# Shaping a minibinder against a universal stress protein

Our target is a universal stress protein from Anaerosphaera, possibly a single domain of it. The site combines an exposed strand edge, a helix with a hydrophobic patch, and loops rich in charged residues.

Here is the target: MKILIPVDGSKMTKNVIDKAEEIGKVFEAKLILMTVLDSANLTDRYFYATAYTSKLKELENMLEKLKEENSDYPYEIETVLKTGMPYDEIVKLADEEDVDLIVMGNRGLGAFSRTLLGSVSNKVLNHSDKSVLVVKTDLEEED

And here is our starting minibinder, 66 residues long: MSKKSKKIVKLLLKLFEKAIKKYSGDDNKKYKEKIEFKDENVVIFYFAKNKKRIKKLLKFLKKLMS

Computed backbone of the complex, before any changes:
């Protein structure tokens, strides 16, 4: 049993991972924590090699920190960093790993109170043949 | 198995059985079943288009409850 967990480092990340772990403990599942550096929105400031490399390193450190914070999970956790369009890289990795489940948030500022699904989660649902669990929290977002 | 884990297994069993009965197999859209954890988080489970993947997980859940 493999569960793919796309994360973005937002306040939602903990809720998404916690729910994935609840399910994963039931199925004795390997967790794949992944994130995507969105290349579709690159601007002139992303042409600077230093800024791009710094962002990659930031995301690598985020994934390793999340893995360490969840070291009490009784099964395997793997981290994967991709560059590209988020929904496409999620669907692609889900197919490559033949995951049984994708667990993701419903994404976007205010999305919990106004809409069920953000653009990334909608596209994953439309383009993947995998089961998807969308986590929606009633917790207030604090900035 | 903890009390919380038994609750999750029972909810998933009910949900997967409902999905299999509802699933025709000729629709390109995912079936949608809402799992509510009344305490804090609302989650929505979108089932795979392929019944074999759903049945694989259901078989595993049934073994846990036997």
């Amino acid at each position: 049993m493999k569960i793919l967990i796309p994360v973005d480092g937002s306040k939602m990340t903990k809720n998404v991972i916690d729910k994935a772990e609840e399910i994963g403990k039931v199925f004795e599942a390997k967790l794949i924590l992944m994130t995507v550096l969105d290349s579709a929105n690159l601007t002139d400031r992303y042409f600077y090699a230093t800024a791009y490399t710094s962002k990659l390193k930031e995301l690598e450190n985020m994934l390793e920190k999340l893995k360490e914070e969840n070291s009490d999970y009784p099964y395997e956790i793997e981290t994967v960093l991709k560059t590209g369009m988020p929904y496409d890289e999620i669907v692609k990795l889900a197919d490559e790993e033949d995951v049984d489940l994708i667990v993701m948030g419903n994404r976007g500022l205010g999305a919990f109170s106004r809409t069920l699904l953000g653009s990334v989660s909608n596209k994953v649902l439309n383009h993947s043949d995998k089961s998807v669990l969308v986590v929606k929290t009633d917790l207030e977002e604090e900035d | 198995m903890s009390k919380k884990s038994k609750k999750i297994v029972k909810l998933l069993l009910k949900l997967f059985e409902k999905a299999i009965k509802k699933y025709s197999g000729d629709d390109n859209k995912k079936y949608k079943e809402k799992i509510e954890f009344k305490d804090e988080n609302v989650v929505i489970f979108y089932f795979a288009k392929n019944k074999k993947r759903i049945k694989k997980l259901l078989k595993f859940l049934k073994k846990l409850m036997s």

Every structure and binding effect we discuss comes from computation, not from measurement.

The binder lays its second strand along the target's edge, making backbone hydrogen bonds with target Val132, Val134 and Lys136. Its two helices gather around target Val26 and Phe27, with salt bridges at the rim. Each mutant is made from the best design so far, our working design, and compared with it. All mutations are in the binder.

## K4L + K30R + L61Q

Binder Lys4 forms a salt bridge with target Glu22, and binder Leu61 rests on target Phe27. Binder Lys30 touches target Leu125 and hydrogen-bonds to the target backbone at Ser128 and Lys130.

This mutant scores far below the working design. It has no reliable bound structure, so we can only suspect the cost of removing a charge pair and putting a polar group against an aromatic ring.

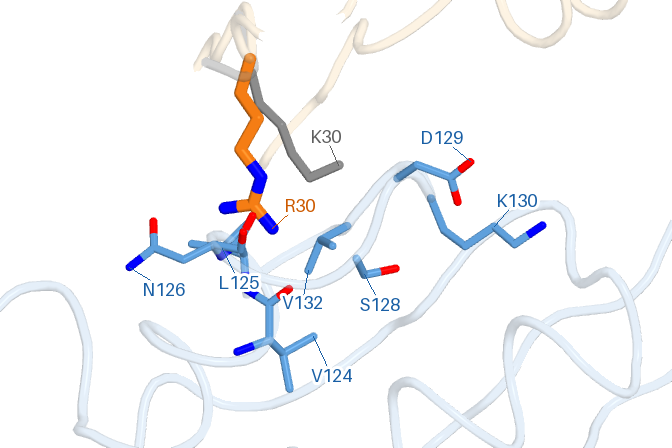
K30R, overlaid on the earlier pose near target Leu125, Ser128 and Lys130, with the old side chain gray, the new one orange and target residues blue. Here and below, any dashes link polar atoms that lie close in one sampled model; some don't hold up in repeat predictions, and the text doesn't count them.

## N41V + V42E + L57I

On the binder's strand, Asn41 touches target Lys19, while Val42 pairs its backbone with target Lys136. Binder Leu57 contacts target Met1 and Phe27.

Predicted binding is about the same, and we keep the working design. Both strand contacts survive, plausibly because backbone pairing asks little of these side chains. Binder Ile57 loses target Met1, while binder Arg53 gains a salt bridge with target Asp129.

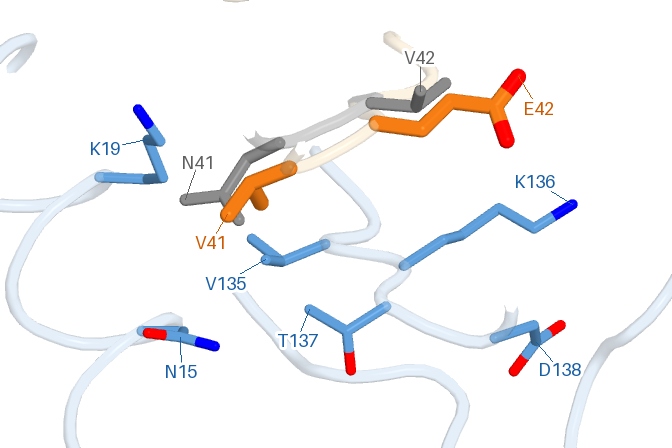
N41V + V42E beside target Asn15, Lys19 and Lys136.

## F47I + F60I

Now consider two binder rings: Phe47 only grazes target Ser131, whereas Phe60 lies against target Phe27.

The mutant scores level with the working design and is not adopted. Each isoleucine reproduces the old contact, suggesting that neither ring is essential here.

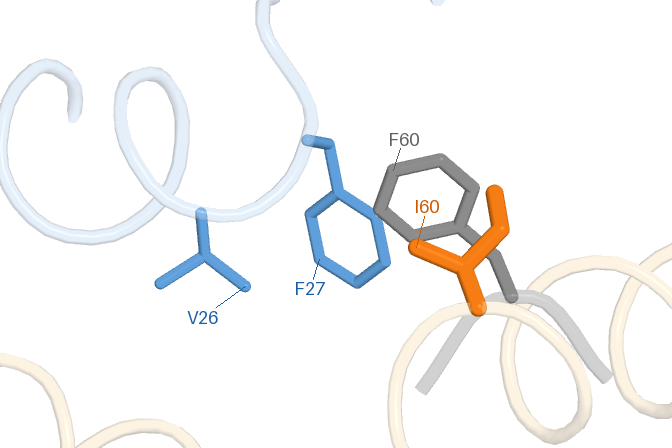
F60I beside target Val26 and Phe27.

## F45Y + R53K + F60L

Binder Phe45 sits among target Leu101, Ser131 and Leu133. Binder Arg53 pairs with target Asp98, close to the positive target Lys130, and binder Phe60 meets target Phe27.

Together, these mutations are computed to be unfavorable. No dependable pose emerges. Burying the tyrosine hydroxyl could be costly, but we cannot separate that from the other changes.

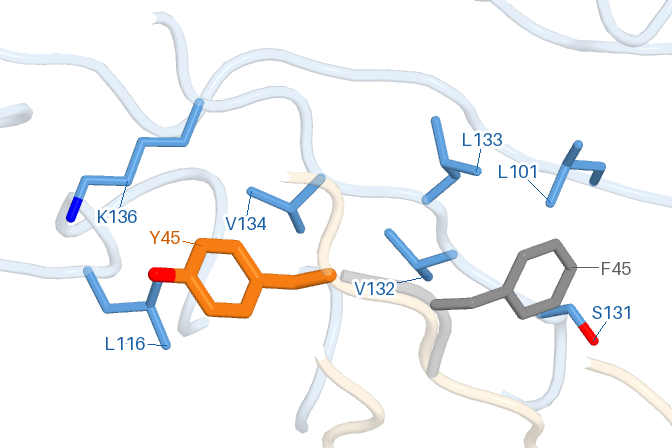
F45Y, overlaid on the earlier pose, among target Leu101, Ser131 and Leu133.

## K49H + R53I

Binder Lys49 just brushes target Asp129, while binder Arg53 supplies that salt bridge to target Asp98.

The pair is predicted to impair binding. The binder's placement is again uncertain, though isoleucine cannot form a salt bridge, which may contribute.

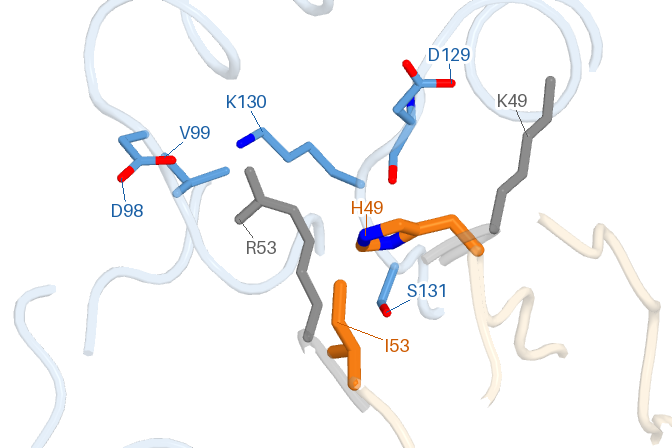
K49H + R53I near target Asp98, Asp129 and Lys130.

## I8L + V9A

Turn to the binder's first helix, where Ile8 contacts target Glu22 and Val26, and Val9 also leans on target Val26.

The modelled interaction gets much stronger, and this becomes our working design. Binder Leu8 keeps both contacts and adds target Ile23, while binder Ala9 still touches target Val26. Elsewhere, binder Arg53 bridges to target Asp129 and binder Phe60 reaches target Glu28. Leucine and alanine suit helices better than β-branched residues do, so both fit and helix stability may benefit.

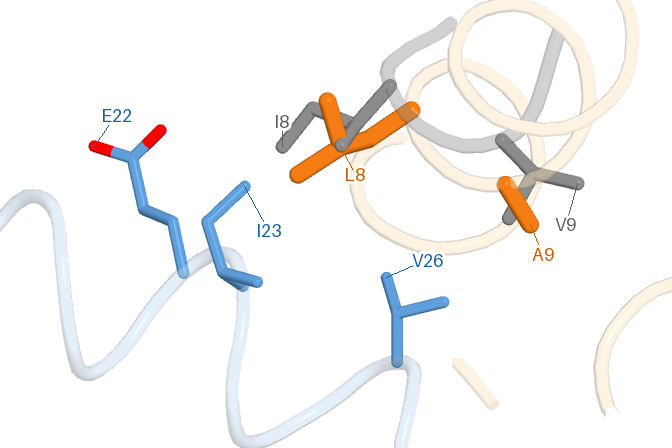
I8L + V9A against target Glu22, Ile23 and Val26.

## V43L + I44K + F60L

Binder Val43 now contacts target Leu133 and Val135, and binder Ile44 pairs its backbone with target Val134. Binder Phe60 spans target Met1, Phe27 and Glu28.

By the score, this mutant is inferior. Binder Leu43 adds target Lys19, but binder Phe37 loses it, and binder Leu60 retains only target Phe27. The backbone pairing holds; one possible liability is placing binder Lys44 near the similarly charged target Lys136.

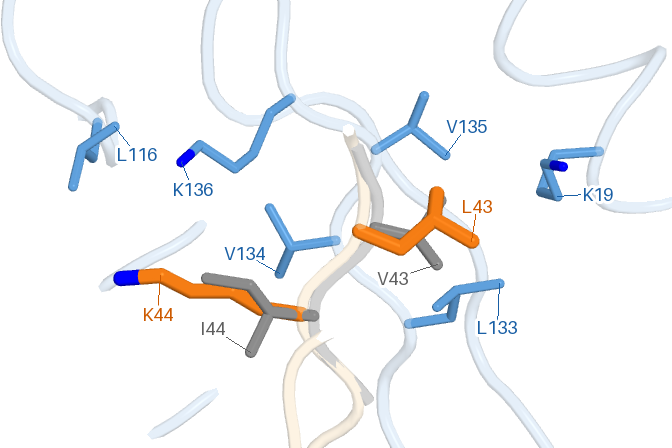
V43L + I44K beside target Lys19, Leu133, Val134 and Lys136.

## I44D + L57I

Again we change binder Ile44, the backbone partner of target Val134, along with binder Leu57, which touches target Met1, Phe27 and Asp100.

The computed effect is roughly neutral, so the working design stays. Binder Asp44 gains a salt bridge with target Lys136, while binder Ile57 keeps only target Phe27. Gain and loss may cancel.

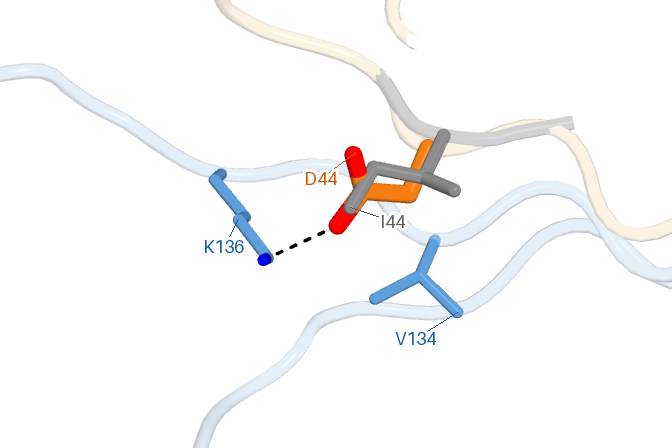
I44D with target Val134 and Lys136.

## N41I + I44D

Here the same mutation opposite target Val134 comes with a change at binder Asn41, which rests against target Lys19.

This combination is predicted to improve binding, and we carry both mutations forward. Binder Ile41 touches target Asn15 as well as Lys19, and binder Asp44 lies against target Lys136, forming a salt bridge. Extra packing and complementary charge are a reasonable explanation, although neither mutation is tested alone.

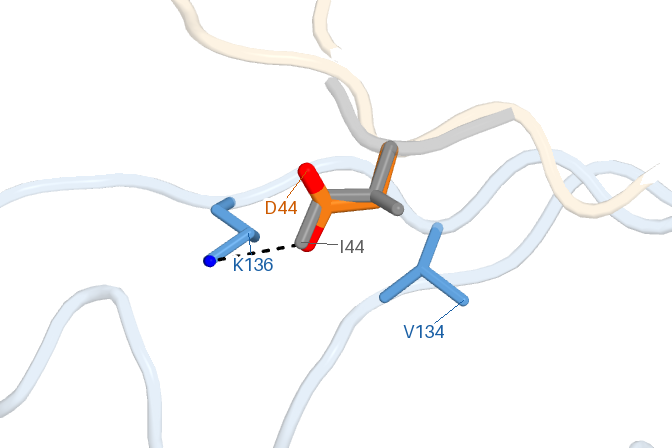
I44D alongside target Val134 and Lys136.

## K30R + V43A + F45L

Binder Lys30 touches target Leu125 and bonds to the target backbone at Ser128 and Lys130. Binder Val43 contacts target Leu133 and Val135, and binder Phe45 contacts target Leu101 and Leu133.

The mutant scores above the working design and replaces it. Binder Arg30 adds a hydrogen bond to the backbone of target Leu125, and binder Lys49 now bonds to the target backbone at Asn126 and Asp129. Binder Ala43 keeps its partners, while binder Leu45 retains only target Leu133.

Arginine's spread of donors probably suits the backbone carbonyls, and smaller strand residues may let the binder settle differently. Recall that K30R also appears in a mutant scoring far below the start, so the credit belongs to the combination.

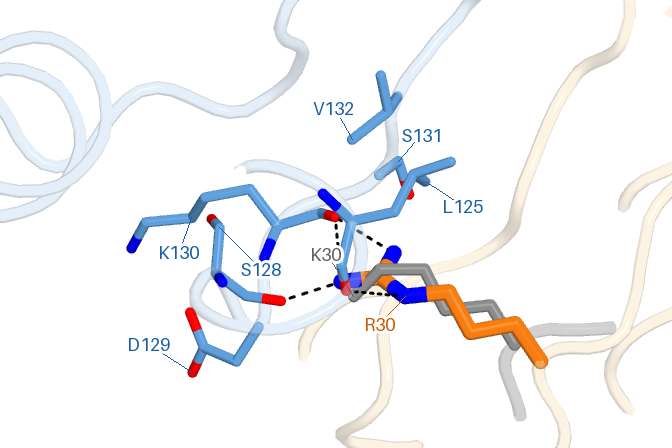
K30R beside target Leu125, Ser128 and Lys130.

## S5F + D39Q + F60Y

Binder Ser5 hardly reaches target Lys25 and Val26. Binder Asp39 pairs with target Lys19, near the negative target Glu22, and binder Phe60 covers target Met1, Phe27 and Glu28.

These changes are computed to be strongly unfavorable. Without a trustworthy pose, the forfeited salt bridge and crowding by larger side chains remain guesses at the cause.

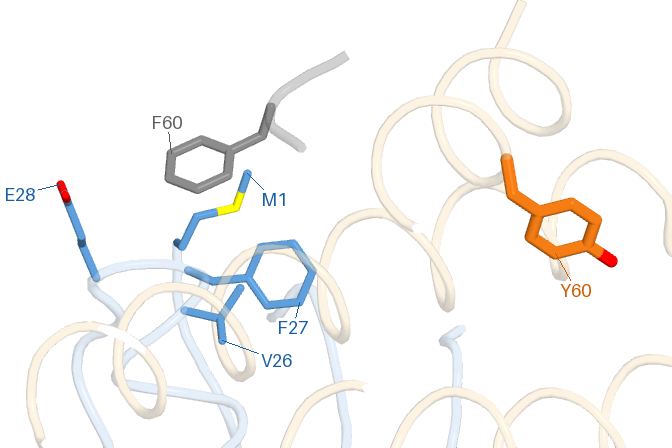
F60Y, overlaid on the earlier pose, near target Met1, Phe27 and Glu28.

## L12F + L61Y

Both of these binder leucines face target Phe27, and Leu12 also touches target Ile23 and Val26.

With aromatic replacements, the modelled interaction gets much weaker. Binder Phe12 loses target Val26, which binder Tyr61 picks up, and peripheral packing against target Met1, Glu22 and Asp129 thins out. The rings may be too bulky for the helices to sit as before.

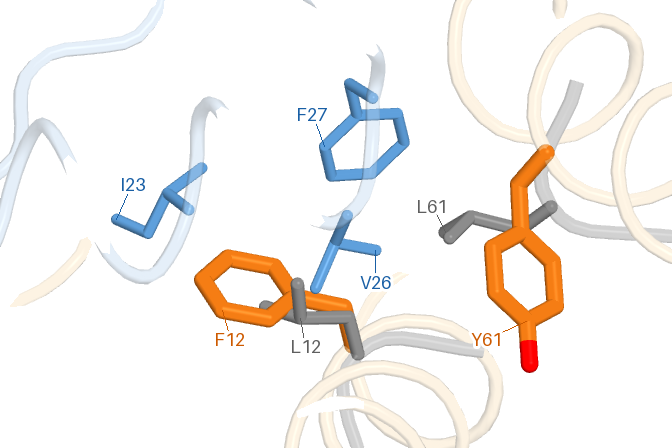
L12F + L61Y around target Ile23, Val26 and Phe27.

## R30K + L45W

Binder Arg30 bonds to the target backbone at Leu125, Ser128 and Lys130, while binder Leu45 lies on target Leu133.

This mutant scores below the working design. Binder Trp45 reaches target Ile23 and Leu101, but binder Lys30 lacks the bond to target Leu125, and binder Ala9 and Leu12 leave target Val26. Perhaps the large indole gains its contacts by displacing the first helix; the missing hydrogen bond may also matter.

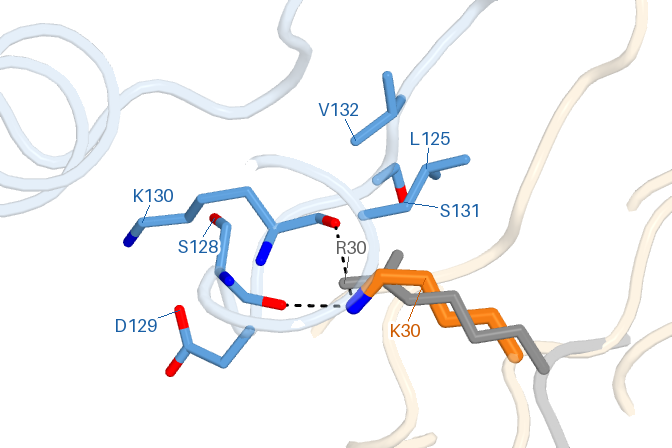
R30K near target Leu125, Ser128 and Lys130.

## S5M + V42E

Binder Ser5 sits at the fringe of target Lys25 and Val26, and binder Val42 shares backbone hydrogen bonding with target Lys136.

Predicted binding hardly moves, and we keep neither mutation. Binder Met5 rests on target Lys25, while binder Glu42 keeps the backbone pairing without forming a salt bridge. Both positions appear to tolerate these flexible side chains.

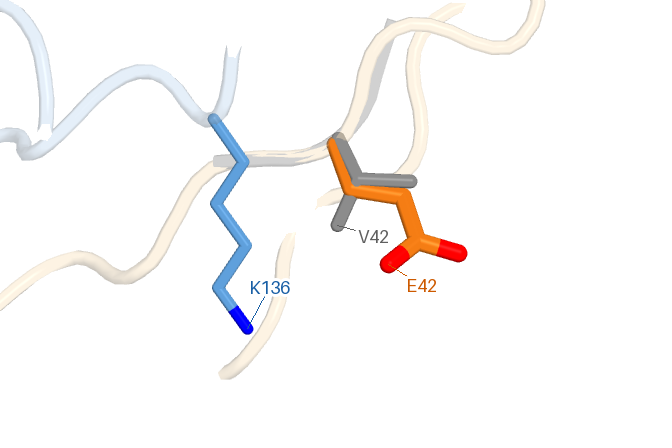
V42E next to target Lys136.

## L8K + D44Q

Binder Leu8 nestles against target Glu22, Ile23 and Val26, and binder Asp44 pairs its charge with target Lys136.

The mutations are predicted to impair binding. Binder Lys8 forms a salt bridge with target Glu22, but loses target Ile23, and binder Lys4 gives up its own bridge to that glutamate. Binder Gln44 keeps only the backbone pairing. We seem to swap one salt bridge for another while sacrificing a second bridge and some packing.

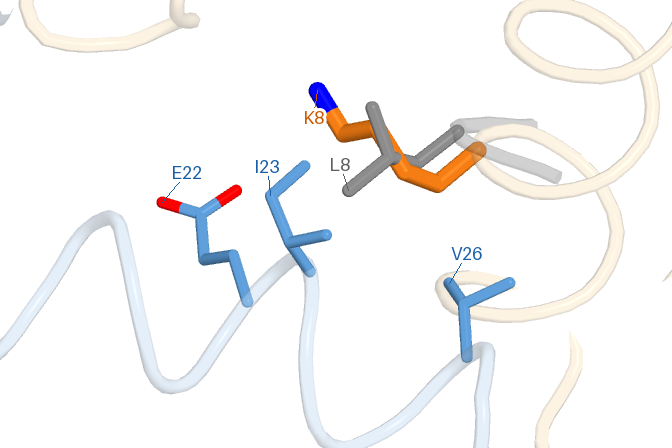
L8K among target Glu22, Ile23 and Val26.

## R30H + L57I

We return to binder Arg30, bonded to the target backbone at Leu125, Ser128 and Lys130, and binder Leu57, against target Met1, Phe27 and Asp100.

By the score, the mutant is comparable, and the working design stands. Binder His30 keeps the bonds to target Leu125 and Ser128 and touches target Asp129, which may make up for the lost bond. Binder Ile57 again contacts only target Phe27.

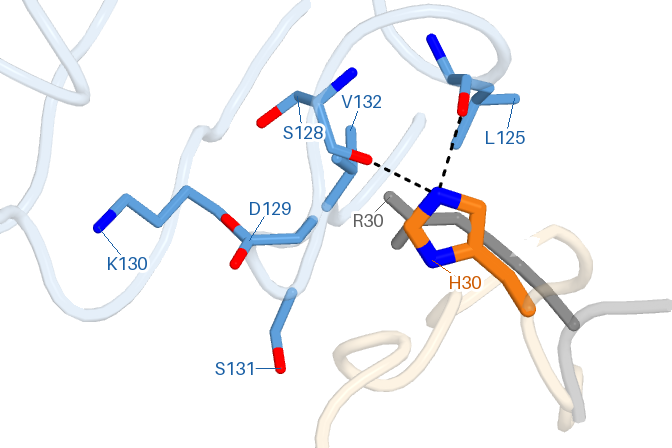
R30H beside target Leu125, Ser128 and Asp129.

## I41F + L45V + F60L

Binder Ile41 touches target Lys19, binder Leu45 touches target Leu133, and binder Phe60 covers target Met1, Phe27 and Glu28.

Here the modelled interaction gets weaker. Although binder Phe41 adds target Asn15, binder Val45 scarcely reaches the target strand and binder Leu60 keeps only target Phe27. Binder Leu12 also loses target Val26 and Phe27, so thinner hydrophobic packing is a likely cause.

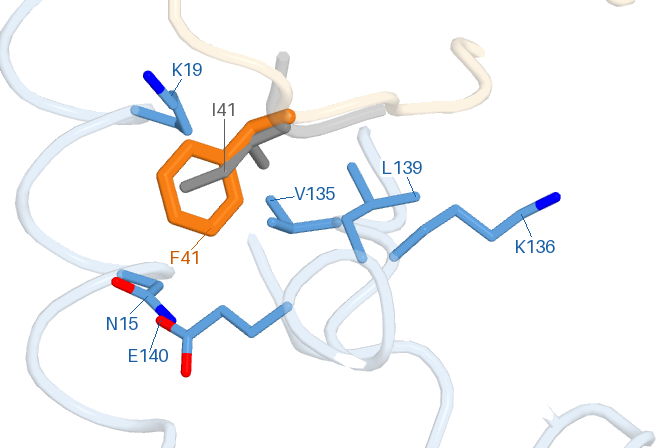
I41F near target Asn15 and Lys19.

## L8F + I35T

Binder Leu8 contacts target Glu22, Ile23 and Val26, while binder Ile35, on the first strand, makes only glancing contact with target Leu133.

This mutant is far inferior by the score. Binder Phe8 loses target Val26, binder Lys4 loses target Glu22, and binder Leu12 loses target Phe27. The ring may unseat the helix. Binder Thr35 remains marginal to the interface, though its polarity could disturb the binder's own fold.

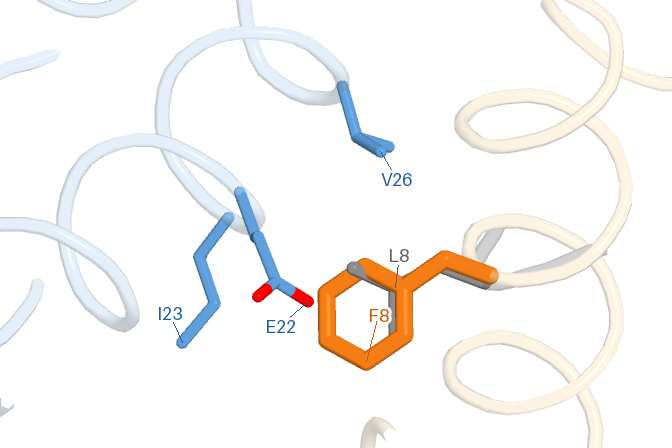
L8F beside target Glu22, Ile23 and Val26.

## What this target wants

Our best design carries I8L + V9A + K30R + N41I + V43A + I44D + F45L. It scores far above the start, and its interface is predicted with confidence.

Here is its sequence: MSKKSKKLAKLLLKLFEKAIKKYSGDDNKRYKEKIEFKDEIVADLYFAKNKKRIKKLLKFLKKLMS

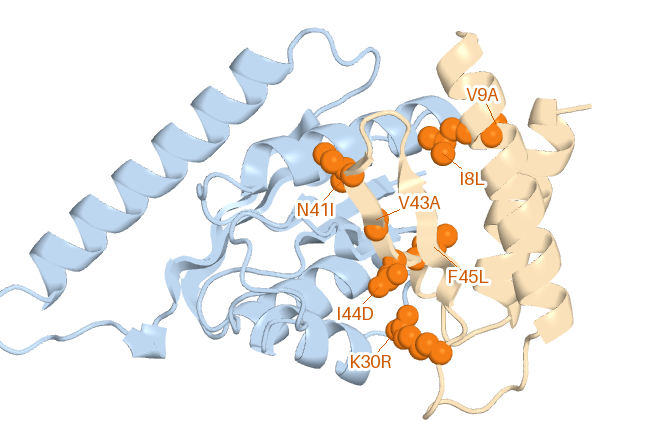
The final complex, with the target pale blue, the binder pale orange and side chains that differ from the start as orange spheres.

The predictions favor a binder strand whose positions 42, 44 and 46 pair with the backbone of target Lys136, Val134 and Val132. Along it, the preferred combination has isoleucine at 41 against target Lys19, aspartate at 44 facing target Lys136, and alanine at 43 and leucine at 45 over target Leu133.

Against target Ile23, Val26 and Phe27, they favor aliphatic helix residues: binder leucines at 8, 12 and 61, with alanine at 9. Binder Leu57 and Phe60 extend that cover, although isoleucine appears at each in mutants with little predicted change.

At the target's loops, they favor a hydrogen-bond donor at binder position 30 that reaches the backbone of target Leu125, as arginine and histidine do. Binder Lys4, Arg53 and Lys56 supply positive charges for the acidic rim.

The predictions caution against aromatic bulk at binder positions 8, 12 and 61, polar residues on the hydrophobic patch, and giving up salt bridges. Because these mutations come in groups, each preference remains an inference.